Shaping a nanobody against a Hahella hydrolase

A tryptophan on one of the target's helices is the landmark of this site, lying among leucines, a phenylalanine and a short strand, with polar helix residues nearby. The target was a predicted metal-dependent hydrolase from Hahella, possibly one domain of it, and the binder was a 125-residue nanobody. All structures and outcomes here are model predictions, untested by experiment.

Target sequence: MTNNASAINLRTHPALDLQYQLLRSSRRKSVVIEVHRDQSVKVRAPLRVSQRDIHRLLGEKIHWIRMQQHKQALLPQPQQAPGYTADSRHYFMGAEFSLTYQSGLRTLALTEDGRICLPGRYQENPAQAEKYLNTWYRNQAQVLLEERLALWNERIAAWNVVQPTLRLRVMRRYWGSCNRKGMITLNVNLVKIPLPLMDYVVTHELCHLREMNHSPRFYALQEQLLPEWRSLRKEIRLWEQRVLP

Starting nanobody: QVQLQESGGGLVQAGGSLRLSCAASGRTSNILMMGWFRQAPGKEREFVATIRRYSGKAYYTDSVKGRFTISRDNAKNTVYLQMNSLKPDDTAVYYCAAALWIPPEYYLPEFYNYWGQGTQVTVSS

Predicted complex (target, then binder):
């Protein structure tokens, strides 16, 4: 599958040295100009706004657009997803490990010197190495997060709430969620971050068994379980850059 | 780095009891399992017991079930092995071991990351 949509929608302003992508939608009421991390410019517009009006607006905003492009150019590049070649770096429980391959090894092992050793048969097959390592992460997450959930669920016994059930998913934007029936979904990637941050997410989702909204009552419950929750929330945001796709 | 220090070994008559201790020091926050292996002269190192640090779930080799109890004190980063009804066949050097992960086969020594120096247990007939 090729993504030709951006090339089809690519436009050039006739009087400015500016390329942009135009996306029209019947749901939009106004024109929005976005400057993205790669410095590309996207214009989202209503169906009935003319090309001429779009170009006039781009001209009015060109100084702002260039300033935003310059700001994006100064930011550090986003972290790349880790590779699966030897010496690639991967996190577990807040510690960083280098990936290695060992001939004759039957199953994955961690070493005391900070390595994740994979069976040598995967060294020349990065797709299989990725799948093998991700299965290992999922298995570790299943055991660890079940134990953390059970521990904290005991601490809320007096709340008289529905008994939680656990589901694991790999998620891009969330560490966890809780539905009205008490299904708690936790991100497999939690196993990559320090234990106190896992507990922050687990307790956050357990509080939803009693308070679905992030009200003052919700935060009072979370503070009861984890008095330091504000600092943990700040810290977990730093880990998002390291371990979420 | 993690250091493991065993204590509590010694000489005891058959039918007696001993309690082994293993204290962990250093970067202990990532230890997820701690356990005991033993090695008698001329034999391979064999699994005795292990415990999950946070849940307290414990596992034993068949020959010690009902006689040995593993426990932990997470505040002291210490595990204990209470050995009752000791037999001469229990004579061995007992090693404490720690794992930074939850291995698929908790009874295999190659899955443990850190080891103590060992403490001798001798059971006289």
């Amino acid at each position: 599958m090729t993504n030709n949509a951006s090339a089809i929608n690519l436009r050039t302003h006739p009087a400015l040295d500016l390329q942009y992508q135009l996306l029209r939608s019947s749901r939009r009421k106004s024109v929005v100009i976005e400057v993205h991390r790669d410095q590309s410019v996207k214009v989202r517009a209503p169906l009935r706004v003319s090309q001429r009006d779009i170009h006039r607006l781009l001209g009015e905003k060109i100084h702002w657009i260039r300033m935003q492009q310059h700001k994006q150019a100064l930011l550090p590049q986003p972290q790349q997803a880790p590779g699966y070649t030897a010496d690639s770096r991967h996190y577990f429980m807040g510690a960083e490990f280098s990936l290695t391959y060992q001939s004759g090894l039957r199953t994955l092992a961690l070493t005391e010197d900070g390595r994740i050793c994979l069976p040598g048969r995967y060294q020349e097959n990065p797709a299989q190495a990725e799948k093998y390592l991700n299965t290992w992460y999922r298995n570790q997450a299943q055991v660890l997060l079940e134990e953390r959930l059970a521990l904290w669920n005991e601490r809320i016994a007096a709340w008289n709430v529905v008994q939680p059930t656990l589901r694991l998913r790999v998620m891009r934007r969330y560490w966890g969620s809780c539905n009205r029936k008490g299904m708690i979904t936790l991100n497999v990637n939690l196993v990559k971050i320090p234990l106190p941050l896992m507990d922050y997410v687990v307790t956050h989702e357990l509080c939803h068994l009693r308070e679905m909204n992030h009200s003052p009552r919700f935060y009072a419950l979370q503070e009861q379980l984890l008095p330091e929750w504000r600092s943990l929330r700040k810290e977990i945001r730093l880990w998002e850059q390291r371990v979420l796709p | 780095q993690v250091q493991l220090q065993e204590s509590g070994g010694g000489l005891v008559q058959a039918g007696g009891s001993l309690r082994l201790s293993c204290a962990a020091s250093g970067r202990t926050s990532n230890i997820l399992m701690m356990g005991w292996f033993r090695q008698a002269p001329g034999k391979e190192r064999e699994f005795v017991a292990t415990i999950r640090r946070y849940s307290g779930k414990a596992y034993y080799t068949d020959s010690v079930k009902g006689r040995f109890t593993i426990s932990r004190d997470n505040a002291k980063n210490t595990v204990y092995l209470q050995m009752n009804s000791l037999k001469p066949d229990d004579t061995a050097v007992y090693y404490c071991a720690a794992a930074l992960w939850i291995p698929p086969e908790y009874y295999l020594p190659e899955f443990y990351n850190y080891w103590g120096q060992g403490t001798q247990v001798t059971v006289s007939s």

Numbering runs sequentially along each chain, without an antibody scheme. At the start, the binder's CDR3 laid Trp101 against that landmark, target Trp136, and placed Ile102 by target Gln140 and Val143. From CDR2, Arg52 and Ser55 met target Glu147 and Tyr54 touched target Leu195, while Leu32 of CDR1 rested on target Phe92 and Leu144. Each round made one mutation in the current lead and was judged against it.

Round one tried Trp101Val, which ranked far worse. The tryptophan had spread across target Phe92, Leu108, Ala109, Leu110, Trp136 and Gln140. With valine, the complex could not be modelled with confidence, which suggests that so small a side chain left this broad patch poorly filled.

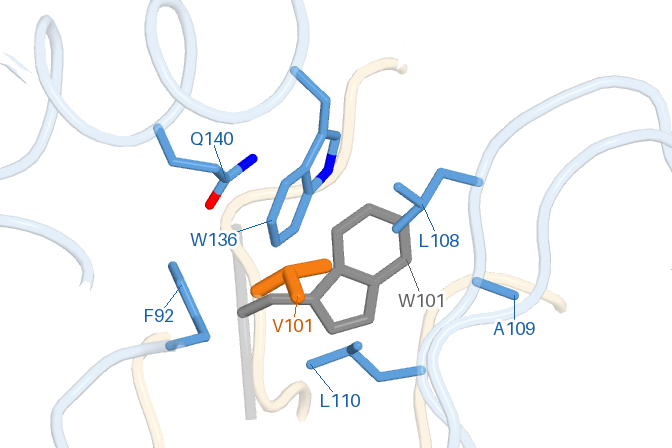
Trp101Val beside target Phe92, Leu110, Trp136 and their neighbors, with the old side chain gray, the new one orange and target residues blue. Each close-up shows one of several predicted models, with close polar atoms joined by dashes; only those that persist from model to model count as bonds in the text.

Trp101Leu, in round two, was also computed to be strongly unfavorable. Leucine reached target Leu110 and Trp136 but none of the tryptophan's other partners, and a new salt bridge from binder Glu105 to target Arg106 did not compensate. Hydrophobicity alone was apparently not enough.

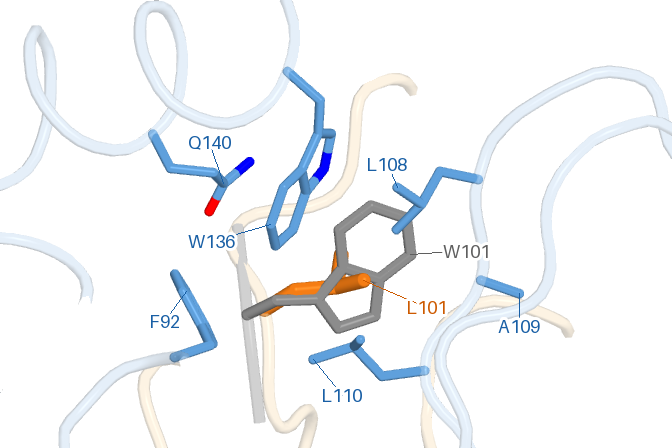
Trp101Leu among target Phe92, Leu108, Ala109, Leu110, Trp136 and Gln140.

Round three moved to CDR2 with Arg52Ser, and the design ranked much worse. The salt bridge to target Glu147 became a hydrogen bond, while binder Leu32 picked up target Met93. A short, neutral serine probably could not replace the arginine's reach and charge beside this acidic residue.

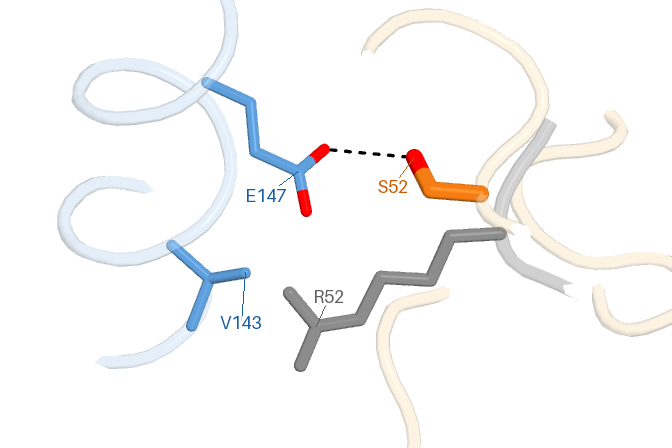
Arg52Ser with target Val143 and Glu147.

In round four, Phe111Asn left the ranking essentially unchanged. This CDR3 phenylalanine had only grazed target Thr107 and Leu108, and the asparagine found no stable partner. Binder Trp101 also slipped off target Ala109. The ring seemed to contribute little at this stage, and the starting design remained the lead.

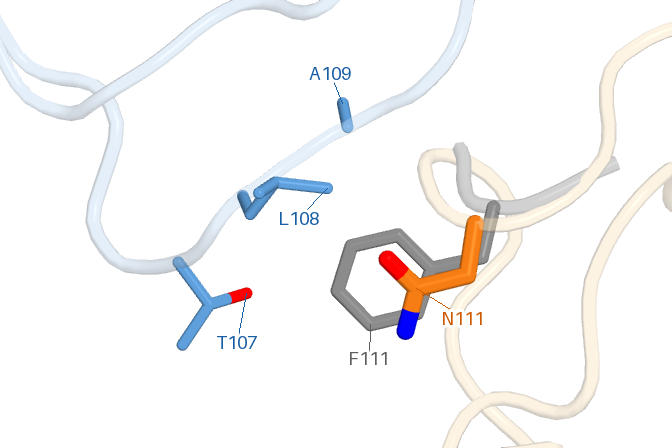
Phe111Asn near target Thr107, Leu108 and Ala109.

Round five tested Trp101Tyr, which ranked better and became the current lead. Tyrosine held on to target Phe92, Ala109, Leu110 and Trp136, giving up Leu108 and Gln140. A flat aromatic ring evidently spanned the patch as valine and leucine had not, though the contacts do not explain why it outranked tryptophan.

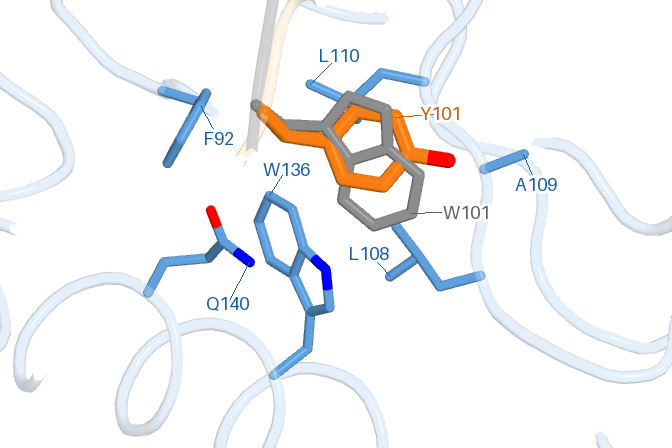
Trp101Tyr against target Phe92, Ala109, Leu110 and Trp136, with Leu108 and Gln140 also drawn.

Next door in CDR3, round six's Ile102Tyr was computed to be favorable and was carried forward. Isoleucine had made a backbone hydrogen bond to target Gln140 and touched Val143. Tyrosine kept both, lay along target Gln140 and Leu144, and hydrogen-bonded to Glu147. Binder Arg52 gained target Val143, and binder Tyr54 gained target Leu144 as binder Leu32 left it. The likely advantage was a ring to cover the helix's nonpolar face, tipped with a hydroxyl for the carboxylate beyond.

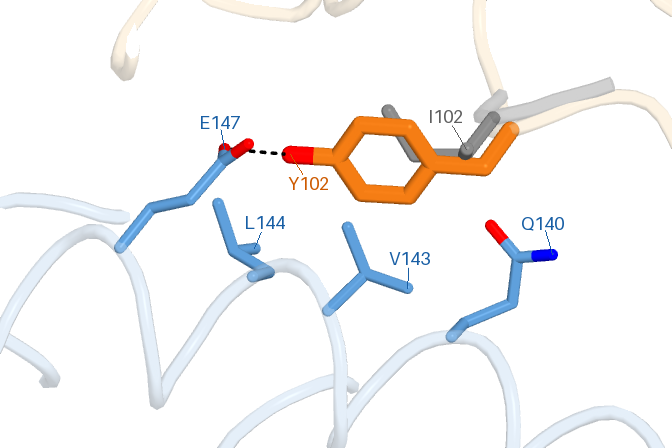
Ile102Tyr along target Gln140, Val143, Leu144 and Glu147.

With Ser55His in round seven, the design ranked worse. Histidine still touched target Glu147 but lost the serine's hydrogen bond to it, and binder Tyr54 came away from target Leu144. The small hydroxyl probably suited this spot in CDR2 better than a bulky imidazole.

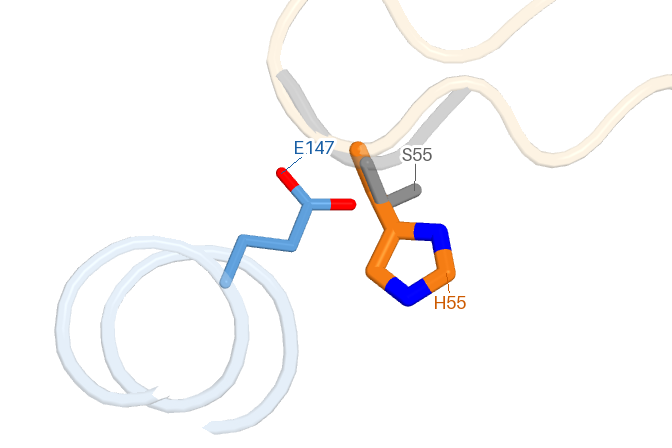
Ser55His next to target Glu147.

Round eight, Tyr102Asp, ranked far below the current lead. Aspartate retained only the backbone bond to target Gln140 and the contact with Val143. Binder Arg52 lost both target Val143 and its salt bridge to Glu147, and binder Leu32 left target Phe92. Removing the ring while bringing a negative charge toward Glu147 plausibly unsettled the surrounding interface.

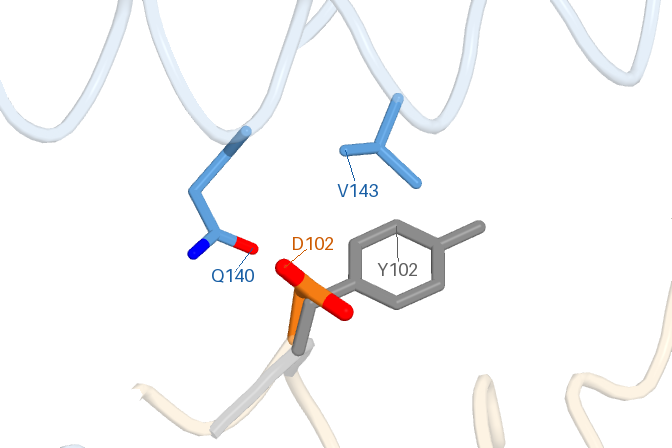
Tyr102Asp with target Gln140 and Val143, the old binder laid onto the new pose.

Leu32Tyr, in round nine, was computed to be highly unfavorable. By then this CDR1 leucine sat on target Phe92 and Met93, and tyrosine traded Phe92 for Leu144. Binder Tyr101 gained target Gln140 but lost Ala109, and binder Phe111 gained target Thr107. Binder Tyr54 lost target Leu144, while binder Tyr102 stopped packing against target Gln140. The larger ring may have crowded its neighbors out of position.

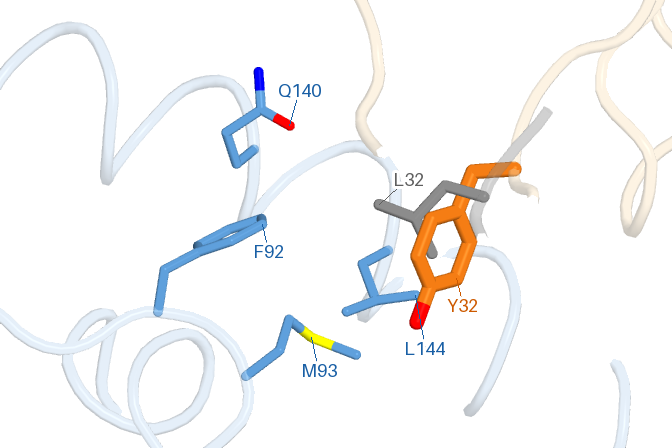
Leu32Tyr among target Phe92, Met93, Gln140 and Leu144.

Round ten tried Tyr101Val, which ranked far worse. Valine touched target Leu110 and Trp136 but fell short of Phe92 and Ala109. This echoed the earlier leucine and strengthened the inference that the position needed an aromatic ring's breadth.

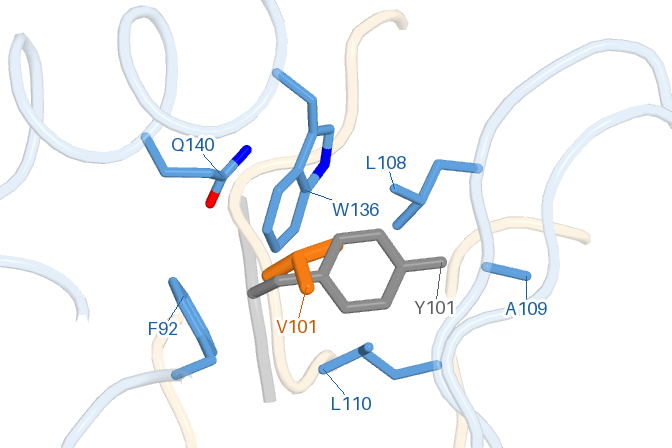
Tyr101Val facing target Phe92, Leu108, Ala109, Leu110, Trp136 and Gln140.

Tyr102Met followed in round eleven and was computed to be very unfavorable. Methionine kept the backbone bond to target Gln140 and the contact with Val143, but lost the packing on Gln140 and Leu144 and the hydrogen bond to Glu147. Binder Arg52 also left target Val143. Since methionine is neutral, charge alone could not account for the setbacks at this position, and the tyrosine's ring and hydroxyl were the likelier common factor.

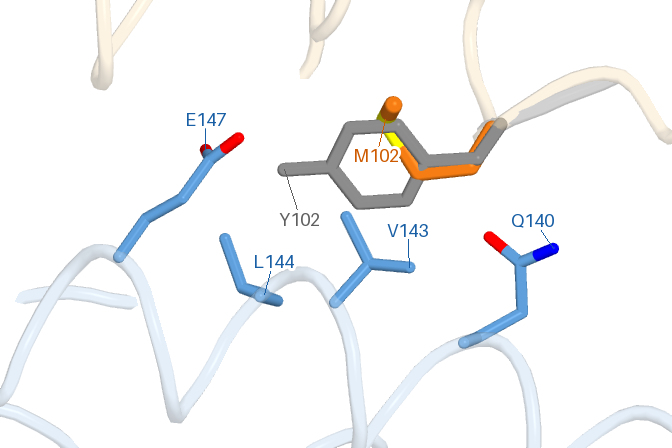
Tyr102Met beside target Gln140, Val143, Leu144 and Glu147.

Round twelve introduced Pro104Glu, which ranked better and gave a new lead. The CDR3 proline had merely brushed target Thr107, whereas glutamate settled against it. Binder Tyr101 gained a hydrogen bond to the backbone of target Leu110, binder Asn30 reached target Met93, and binder Tyr54 reached target Leu151. Glutamate formed no salt bridge, so releasing the proline's backbone constraint may have mattered more than charge. Binder Arg52 lost its salt bridge to target Glu147, showing that this pairing was dispensable here and may not have been the whole story behind Arg52Ser.

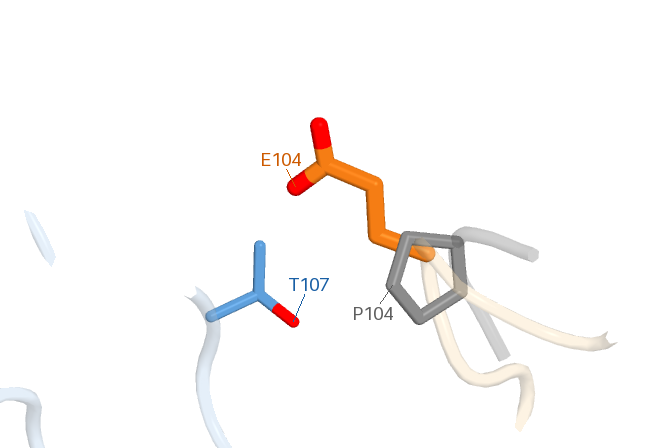
Pro104Glu next to target Thr107.

In round thirteen, Phe111Tyr ranked about level with the current lead and was not kept. The phenylalanine now lay on target Leu105, Leu108 and Ala109. Tyrosine dropped Leu108 but hydrogen-bonded to both the backbone and side chain of target Thr107, and binder Glu105 gained target Arg106. Meanwhile target Leu110 lost its contact with binder Leu100 and its hydrogen bond with binder Tyr101, so gains and losses may have cancelled.

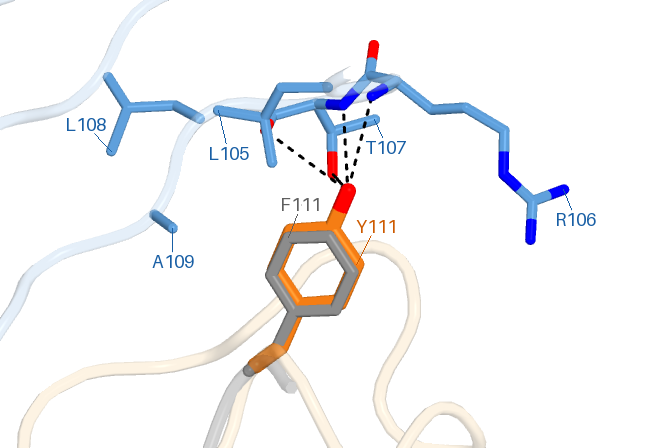
Phe111Tyr along target Leu105, Arg106, Thr107, Leu108 and Ala109.

Asn113Met, in round fourteen, was computed to be neutral and was likewise set aside. This CDR3 position exchanged a hydrogen bond to the backbone of target Leu110 for packing on target Leu110 and Thr111. Binder Leu32 regained target Leu144, while binder Leu100 left target Leu110. The strand seemed to accept a polar or a nonpolar partner here.

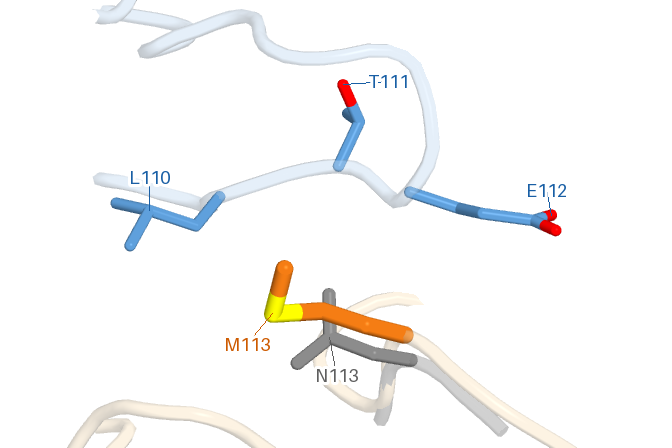
Asn113Met by target Leu110, Thr111 and Glu112.

Round fifteen tested Tyr54Arg, and it ranked worse. The CDR2 tyrosine had covered target Leu144, Glu147, Leu151 and Leu195. Arginine kept only Glu147 and brought its positive charge close to target Arg148. Uncovered leucines and charge repulsion probably both contributed.

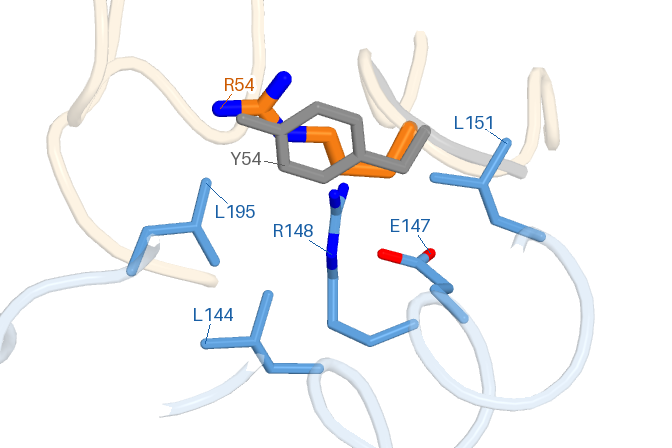
Tyr54Arg among target Leu144, Glu147, Arg148, Leu151 and Leu195.

The best design overall was the lead from round twelve, carrying Trp101Tyr, Ile102Tyr and Pro104Glu. It ranked far better than the start, and its interface was predicted with confidence.

Final nanobody: QVQLQESGGGLVQAGGSLRLSCAASGRTSNILMMGWFRQAPGKEREFVATIRRYSGKAYYTDSVKGRFTISRDNAKNTVYLQMNSLKPDDTAVYYCAAALYYPEEYYLPEFYNYWGQGTQVTVSS

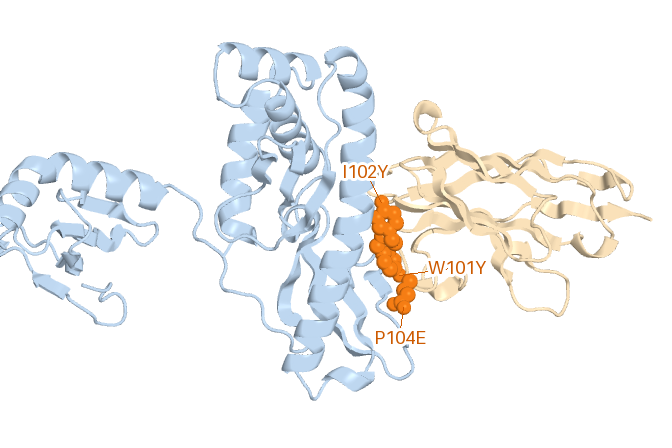
The whole final complex, with the target pale blue, the binder pale orange and the side chains that differ from the start as orange spheres.

For this target, the predictions favor an interface carried by aromatic rings. Binder position 101 wants one, preferably tyrosine, across target Phe92, Ala109, Leu110 and Trp136. Position 102 wants tyrosine along target Gln140, Val143 and Leu144, reaching Glu147, and position 54 favors tyrosine over the target's neighboring leucines. Around this core, the models prefer the binder's compact Leu32, its long Arg52, the small hydroxyl of Ser55, and glutamate over proline at 104. Binder positions 111 and 113 tolerated the changes tried, without benefit. The predictions argue against aliphatic side chains at 101 or 102, an acid at 102, bulkier rings at 32 or 55, shortening 52 to serine, and a positive charge at 54 beside target Arg148.